# Side-chain swaps in a minibinder against a HEAT repeat protein

The target is a HEAT repeat domain-containing protein from Paenibacillaceae.

Target sequence: MKDLYKIINDQSKSIFTKVDEQVDEFWKWSKNEKQSYEWEVSYPNWSLLTTLVITLLETTSYDQWDQRTINNLLYIIARDNECETIIEKLSERTNNYLFLAEEALKYSDNDARWQFAHYLIKVEDRKPEVRALLYKFSEDYVEYVRKRAVEAIKTFEGYS

Starting binder sequence: SRRRRERRRELRRQIRKAEIRSLMAFMELGQTNDGEIAREKRAEMARLEVIIVELKRQLEAVQ

A model of the two together, with the target as the first chain:
Amino acid sequence: MKDLYKIINDQSKSIFTKVDEQVDEFWKWSKNEKQSYEWEVSYPNWSLLTTLVITLLETTSYDQWDQRTINNLLYIIARDNECETIIEKLSERTNNYLFLAEEALKYSDNDARWQFAHYLIKVEDRKPEVRALLYKFSEDYVEYVRKRAVEAIKTFEGYS
Amino acid sequence: SRRRRERRRELRRQIRKAEIRSLMAFMELGQTNDGEIAREKRAEMARLEVIIVELKRQLEAVQ
């Protein structure tokens, strides 16, 4: 408990460094665990990791994100596949969301891709970009991603 | 059994959301010099702690 507060308040490290170090700690932990589909429950420091990621999302924008940050964000979003807290928070910032959605199209883990497809309907201010991304996700090679995209397209077009 | 698993999953989700909100309040507390904001964030953390304890009690009860 005290170690969590110390990590959060460390003034010697940027938010980018804090996130990168905690993502690395999660990755090390996940290598030693046998298969788990409930990362959010199983990882003891999940709330610390998620808090730092959300802080990064609230205090930075996509033009500040290097490739390492982009990869860290996509990786942890994929692992947040039950609560979907991180992607929902990201959807509050249209430009950041649309940028990372384009990166997600190229990302190997479908647990990130179907979340981006699902939450695109919350990004209503940029309808042409949302529509274009939804149709790209609807052509995904993974069925569940296509299903989420098709469901979102139905909502988006009925919403019109 | 399926309904119990869904109930446990929802409770775990609520607990994680409350924990995240509390840590966010703690970060904001560390960033402010305004005494009124600091009191508000401490009160929020205290309320969230009560909620977390109750949710954890409910989770144990579901079995």
């Amino acid at each position: 408990m005290k170690d969590l507060y110390k990590i959060i308040n460390d003034q010697s490290k940027s938010i980018f460094t804090k996130v990168d170090e905690q993502v690395d700690e999660f990755w090390k932990w996940s290598k030693n665990e046998k298969q788990s589909y409930e990362w959010e429950v199983s990882y003891p420091n999940w709330s610390l990791l998620t808090t730092l990621v959300i802080t990064l999302l609230e205090t930075t924008s996509y033009d500040q994100w290097d490739q390492r940050t982009i990869n860290n964000l996509l990786y942890i979003i994929a692992r947040d596949n039950e609560c979907e807290t991180i992607i929902e928070k990201l959807s509050e910032r249209t430009n950041n969301y649309l940028f990372l959605a384009e990166e997600a199209l190229k990302y190997s883990d479908n647990d990130a891709r179907w979340q981006f497809a699902h939450y695109l309907i919350k990004v209503e201010d940029r309808k042409p970009e949302v529509r274009a991304l939804l149709y790209k996700f609807s052509e995904d090679y993974v069925e569940y991603v296509r299903k989420r995209a098709v469901e979102a397209i139905k909502t988006f077009e009925g919403y019109s | 059994s399926r309904r119990r698993r869904e109930r446990r999953r929802e409770l775990r989700r609520q607990i994680r959301k409350a924990e995240i909100r509390s840590l966010m309040a703690f970060m904001e507390l560390g960033q402010t010099n305004d005494g009124e904001i600091a009191r508000e964030k401490r009160a929020e953390m205290a309320r969230l702690e009560v909620i977390i304890v109750e949710l954890k009690r409910q989770l144990e009860a579901v079995q």

All the structures and binding outcomes here are computed predictions, not measurements.

## L23P

Q: Does L23P make the starting design a weaker binder of the target?

A: Yes, it is predicted to be weaker. L23, in the binder's first helix, packs against target Y5, I8, S47 and T51. With proline, no reliable bound structure emerges. Proline lacks the backbone NH that a helix needs, so it probably distorts the helix as well as giving up leucine's reach.

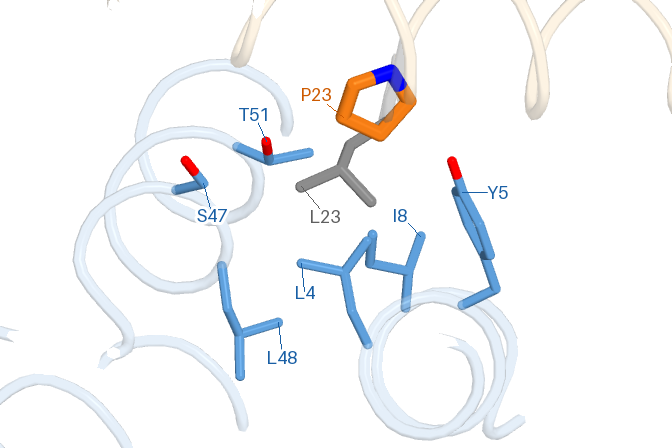
L23P near target Y5, I8, S47 and T51, with the old side chain gray, the new one orange and target residues blue. Here and below, any dashes link polar atoms that lie close in one sampled model; a bond that most other predictions lack is treated as absent in the text.

## I20M and L23T

Q: Is I20M with L23T something I'd regret ordering, binding-wise?

A: Probably; predicted binding gets worse. Binder I20 rests on target S47 and T50, one helical turn from L23, and the altered binder cannot be placed with confidence. Methionine is more flexible than isoleucine, and threonine is shorter and more polar than leucine, so either could loosen this patch.

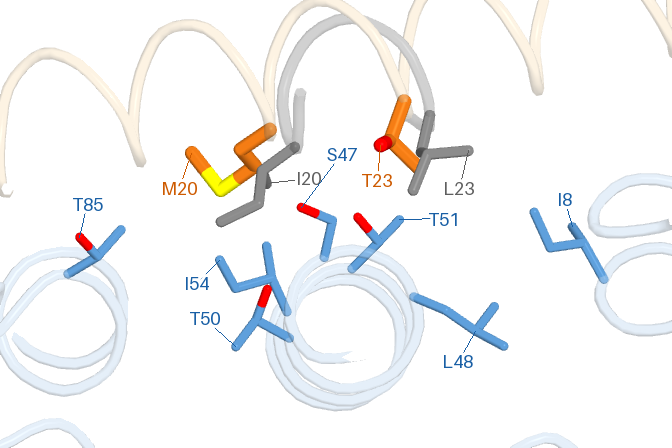
I20M and L23T near target I8, S47, T50 and T51.

## R16K and L23V

Q: Might you tell me whether R16K with L23V makes this a weaker binder?

A: Yes, the prediction is for weaker binding. Binder R16 hydrogen-bonds to the backbone of target E40, V41 and Y43, and the variant's position on the target is uncertain. Lysine keeps the charge but lacks arginine's broad fan of hydrogen-bond donors, while valine shortens the side chain at 23. Either may be responsible.

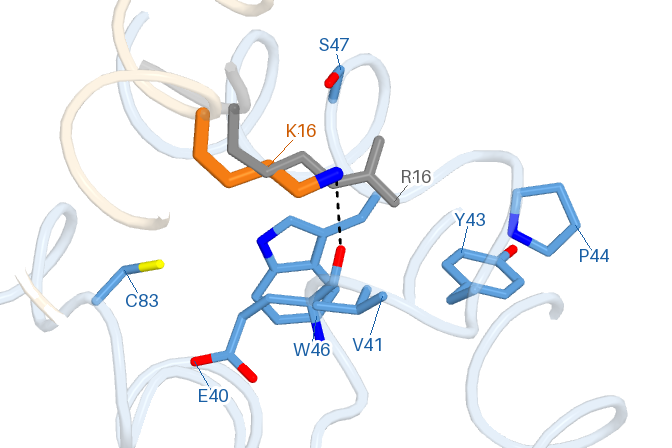
R16K near target E40, V41 and Y43.

## R12H

Q: Is the R12H variant a weaker or stronger partner for the target?

A: Stronger, the prediction suggests. Binder R12 forms a salt bridge with target E38 and packs against V41; histidine keeps only the V41 contact. The salt bridge seems dispensable, though the contacts do not explain the gain. R12H is carried into the running best.

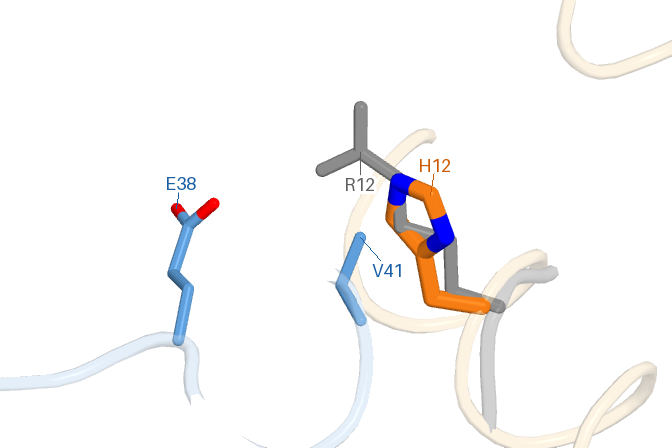
R12H beside target E38 and V41.

## R16Y and E19H

Q: Could you let me know whether R16Y with E19H is likely to hurt the interaction?

A: Yes, it is predicted to hurt it badly. In the running best, binder R16 makes its backbone hydrogen bonds and leans on target W46, while binder E19 hydrogen-bonds to target S47. The variant has no dependable binding arrangement. The two rings probably cannot reproduce these polar contacts, though their effects cannot be separated.

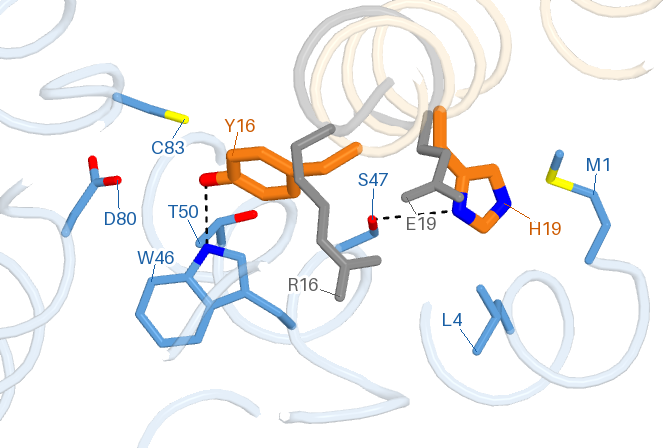
R16Y and E19H near target W46, S47 and D80.

## L23R

Q: Is binding to the target worse or better with L23R?

A: Much worse, as modelled. Leucine's snug place among target Y5, I8, S47 and T51 gives way to an uncertain complex. Arginine would bring a long, charged side chain into a patch of uncharged residues, where burying it is probably costly.

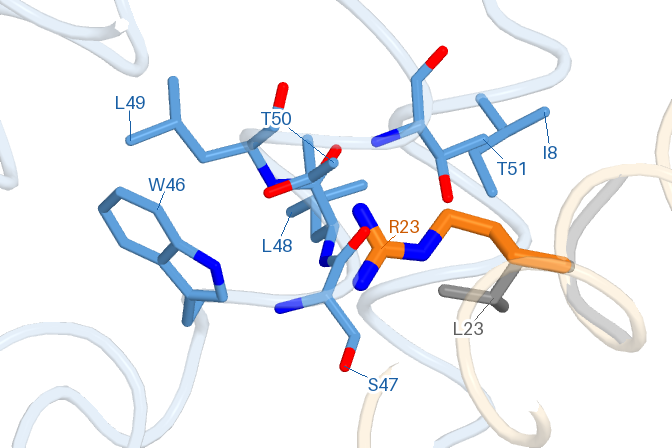
L23R, laid onto the earlier design's pose, near target I8, S47 and T51.

## R16K and I20K

Q: Do R16K and I20K make this a weaker binder of the target?

A: Yes, far weaker by prediction. No convincing bound structure remains. Lysine again replaces the arginine that grips the target's backbone, and another lysine puts charge where binder I20 packs against target S47 and T50. Both are plausible causes.

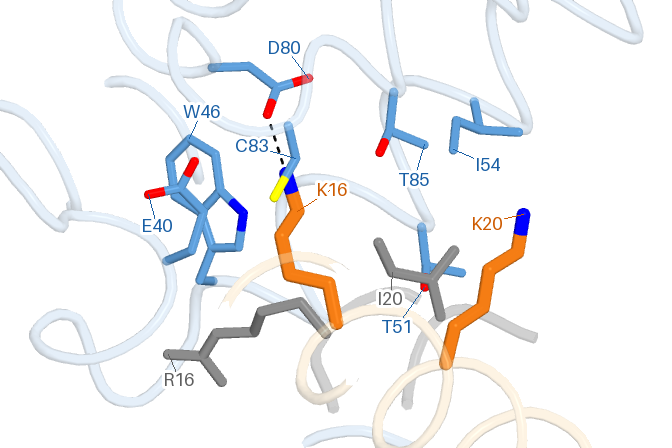
R16K and I20K near target E40, W46, T51 and D80.

## R9S and L23M

Q: Would I regret ordering R9S with L23M, as far as binding goes?

A: Probably; computed binding gets worse. Binder R9 only grazes target E82 in the running best, and serine only grazes target E38. Methionine at 23 keeps leucine's partners and adds target M1, so lost packing partners do not explain the decline. Methionine's flexibility or the loss of positive charge near an acidic loop might.

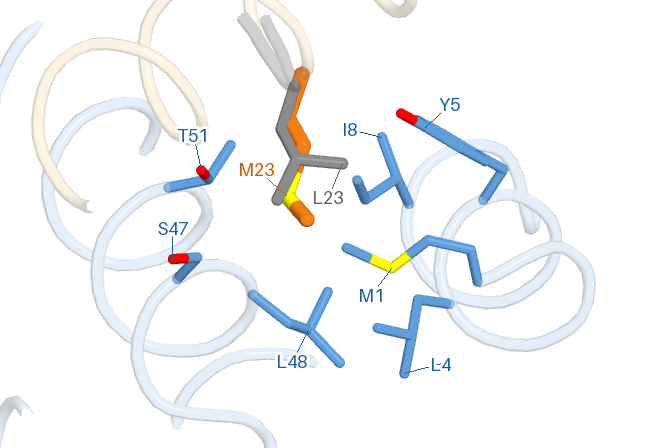
L23M among target M1, Y5, I8, S47 and T51.

## R8N and F26V

Q: I was wondering whether R8N with F26V weakens binding to the target.

A: Not weaker, just about equivalent in the prediction. Neither arginine nor asparagine at binder position 8 makes a lasting target contact. Binder F26 packs against target Y5, I8 and N9, while valine reaches only Y5, which suggests that the large ring is not essential. Neither swap is kept.

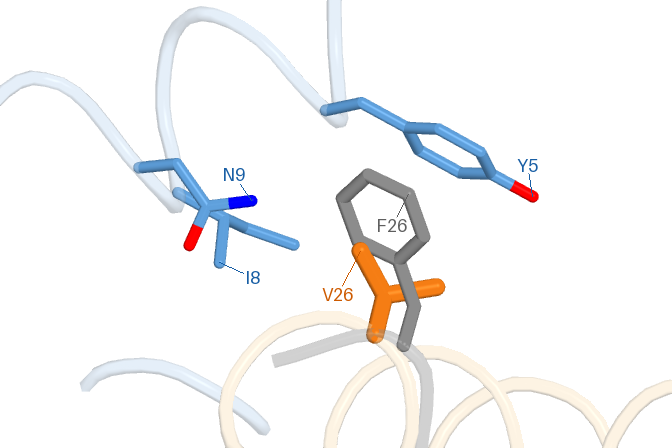
F26V beside target Y5, I8 and N9.

## M27R

Q: Is the M27R variant a weaker or stronger partner for the target?

A: It is predicted to be stronger. Binder M27, further along the first helix, packs against target I8 and T55. Arginine preserves that packing, adds a hydrogen bond to T55 and forms a salt bridge with target E58. Its stem apparently stands in for methionine while its charged tip finds polar partners. M27R joins R12H in the running best.

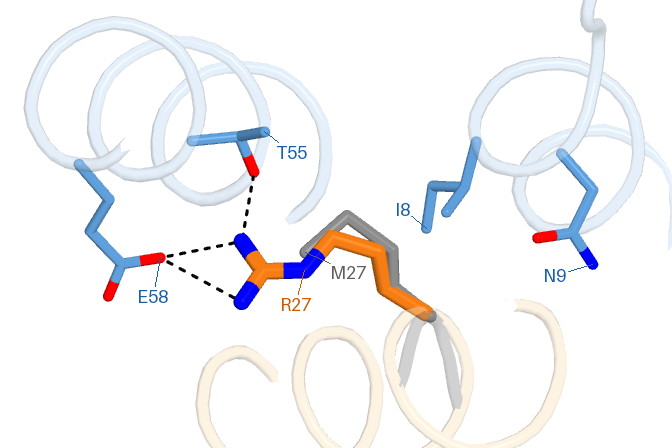
M27R beside target I8, T55 and E58.

## L23P with H12 and R27 in place

Q: If it isn't too much trouble, is L23P likely to hurt the interaction in this background?

A: Yes, severely, according to the prediction. Binder L23 still sits against target Y5, I8, S47 and T51, and proline again leaves the binder without a trustworthy placement. R27's added bonds apparently cannot make up for a proline one turn away.

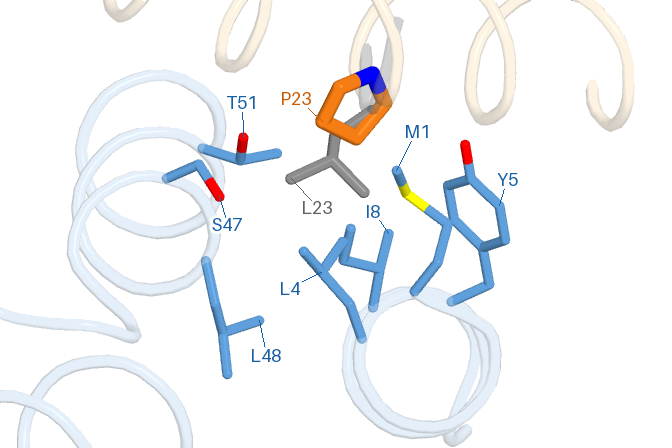
L23P near target L4, Y5, I8, S47 and T51.

## E19D

Q: Is binding to the target worse or better with E19D?

A: Predicted binding is worse. Aspartate has the same charge but is one carbon shorter, and it just brushes target S47 where glutamate makes a hydrogen bond. Binder R16 picks up a bond to S47, but binder R13 and F26 lose their packing on target E82 and N9, respectively. Reach seems to matter here.

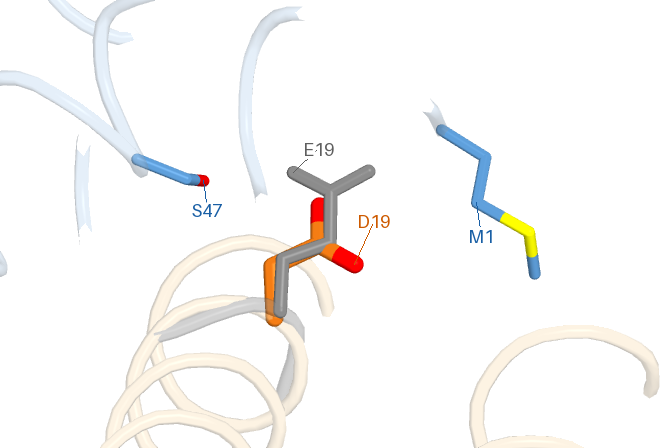
E19D near target M1 and S47.

## M24F

Q: Does M24F make this design a weaker binder of the target?

A: Yes, weaker in the model. In the running best, binder M24 packs against target I54, and phenylalanine touches T51 too. Elsewhere, binder F26 gains a backbone hydrogen bond with target N9, while binder R13 loses its packing on target E82. The rigid ring may nudge the helix out of its preferred position.

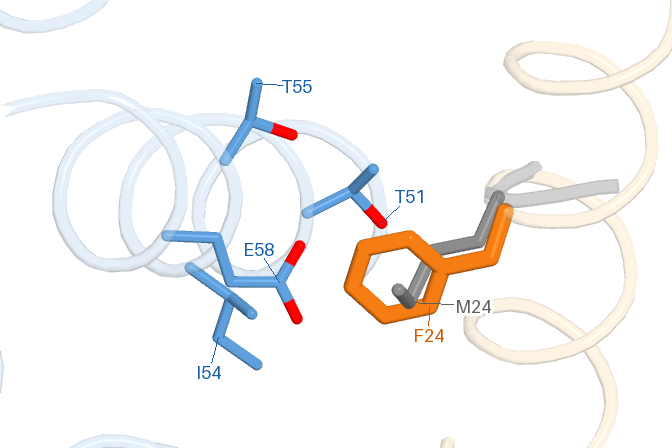
M24F beside target T51 and I54.

## R27K

Q: Is R27K something I'd regret ordering, binding-wise?

A: Probably; binding is expected to get worse. Lysine still packs against target I8 and T55, but loses both the hydrogen bond to T55 and the salt bridge with E58. Positive charge alone seems insufficient, and arginine's longer, forked tip is probably what engages both partners.

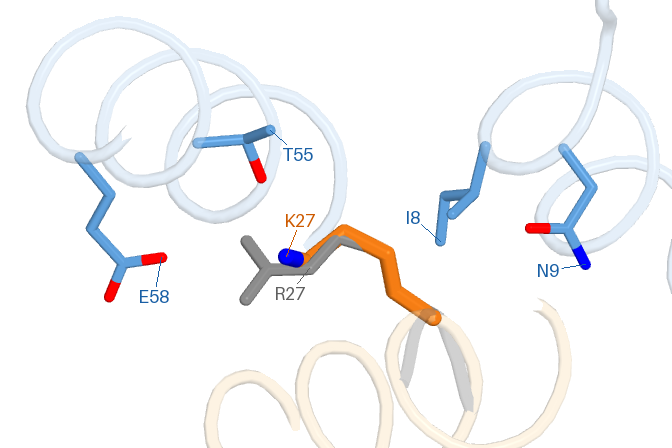
R27K beside target I8, T55 and E58.

## I20K and R27N

Q: Might you tell me whether I20K with R27N makes this a weaker binder?

A: Yes, it is computed to be much weaker. The complex can no longer be modelled reliably. Lysine brings charge to binder I20's packing site on target S47 and T50, while asparagine is neutral and probably too short to span target I8, T55 and E58 as R27 does. Either swap, or both, could be the cause.

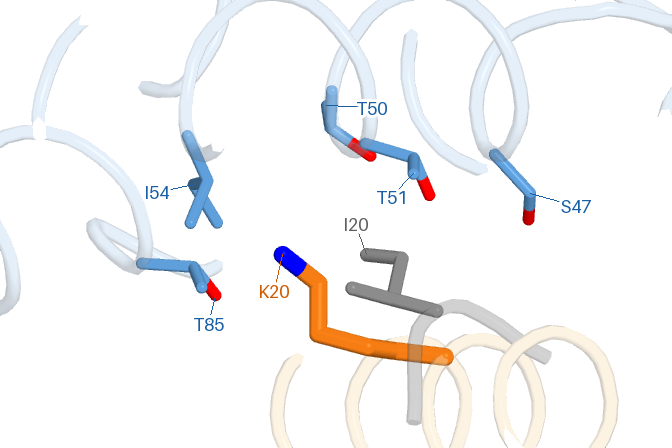
I20K near target S47, T50 and T51.

## R16E and E19D

Q: Is the variant with R16E and E19D a weaker or stronger partner for the target?

A: Weaker, the model indicates. Glutamate at 16 packs against and hydrogen-bonds to target W46, but gives up the bonds to the backbone of target E40, V41 and Y43. It also sits near target D80, a like charge that probably repels it. D19 again makes only faint contact with target S47, and binder R13 loses its packing on target E82. Since E19D is unfavorable by itself, R16E's share is unclear.

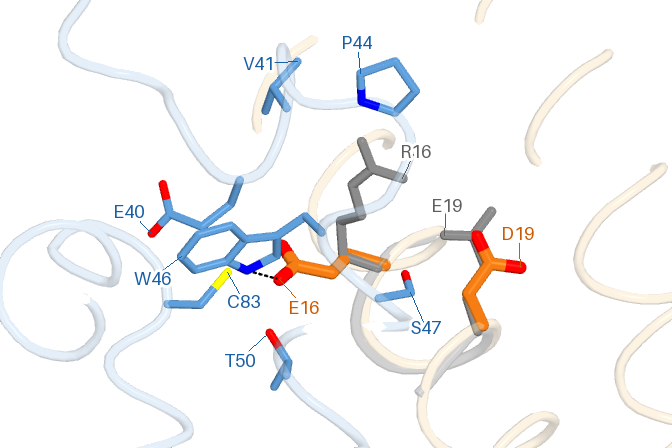
R16E and E19D near target E40, V41, W46 and S47.

## F26Y

Q: Could you let me know whether F26Y is likely to hurt the interaction?

A: No, the predicted interaction stays about the same. Binder F26 packs against target Y5 and N9; tyrosine keeps Y5 and makes a backbone hydrogen bond with N9 instead. Binder E19 gains packing on target S47, and binder R13 loses it on target E82. These shifts may roughly cancel, and the swap is not kept.

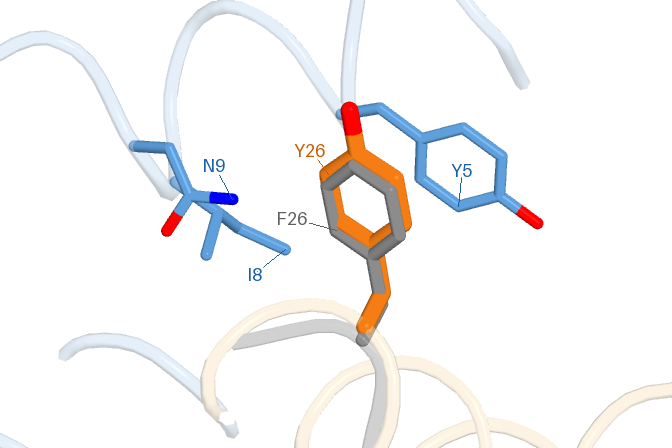
F26Y beside target Y5, I8 and N9.

## R13M and F26L

Q: Is binding to the target worse or better with R13M and F26L?

A: Better, as predicted. Methionine at 13 keeps arginine's packing on target E82 and C83 while dropping its salt bridge with E82. Leucine at 26 keeps target Y5 and trades N9 for L4, and binder L23 shifts from Y5 to L4. The nonpolar side chains may fit more closely, but neither swap can be credited alone. Both enter the running best.

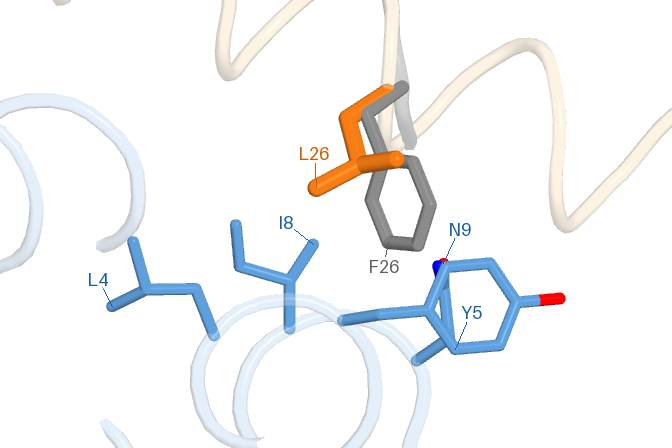
F26L beside target L4, Y5 and N9.

## R9K and M24L

Q: Do R9K and M24L make this a weaker binder of the target?

A: No, they are predicted to make a stronger one. Binder R9 now forms a salt bridge with target E82, which lysine keeps while also packing against E82. Leucine at 24 adds target T51 to methionine's contact with I54. Phenylalanine does that too and fares worse, so any benefit at 24 probably comes from leucine's shape, and the gain could equally come from K9. Both swaps are kept.

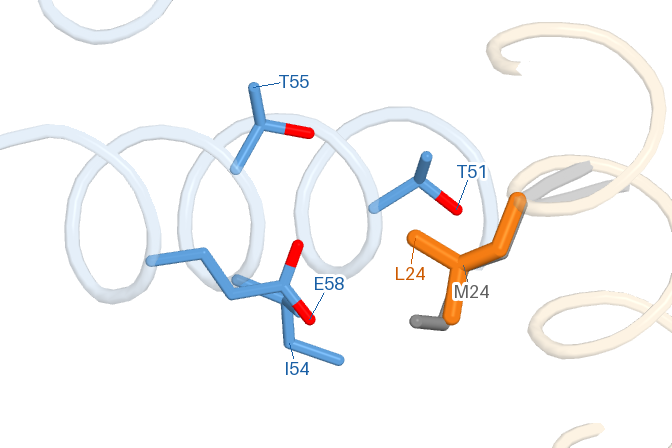
M24L beside target T51 and I54.

## The resulting binder

The best design overall carries R9K, R12H, R13M, M24L, F26L and M27R. It is predicted to bind far better than the starting design, and its interface is modelled with confidence.

Final binder sequence: SRRRRERRKELHMQIRKAEIRSLLALRELGQTNDGEIAREKRAEMARLEVIIVELKRQLEAVQ

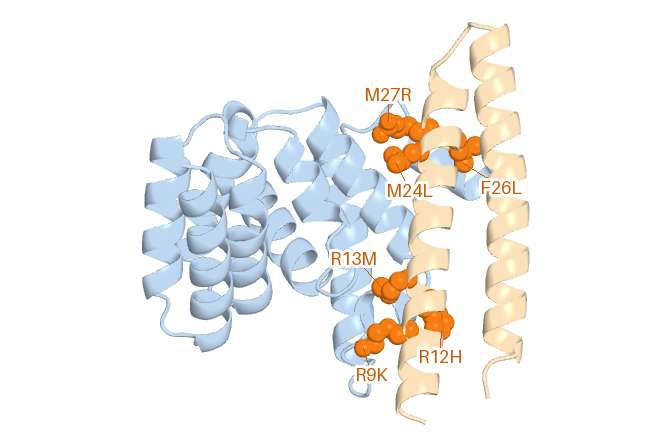
The whole final complex, with the target pale blue, the binder pale orange and the side chains that differ from the start as orange spheres.

## What this target wants from a binder

The predictions favor one unbroken helix with nonpolar side chains at the center of its binding face. Binder I20 covers target S47 and T50, L23 sits among target L4, I8, S47 and T51, and L24 meets target T51 and I54. Every design that changes 20 or 23 fares worse, although 20 is only ever changed alongside another position.

On either side, they favor long polar side chains: arginine at 16 for the backbone of target E40, V41 and Y43, glutamate at 19 for target S47, and arginine at 27 for target T55 and E58. The evidence at 16 also comes only from paired swaps.

The edges appear more tolerant. The favored design has binder K9 and M13 on the target's E82–C83 loop, H12 on target V41, and L26 on target L4 and Y5. Salt bridges from positions 12 and 13 seem dispensable.

The predictions argue against proline or arginine at 23, aspartate at 19, phenylalanine at 24 and lysine at 27, and less directly against charge at 20 or replacing R16.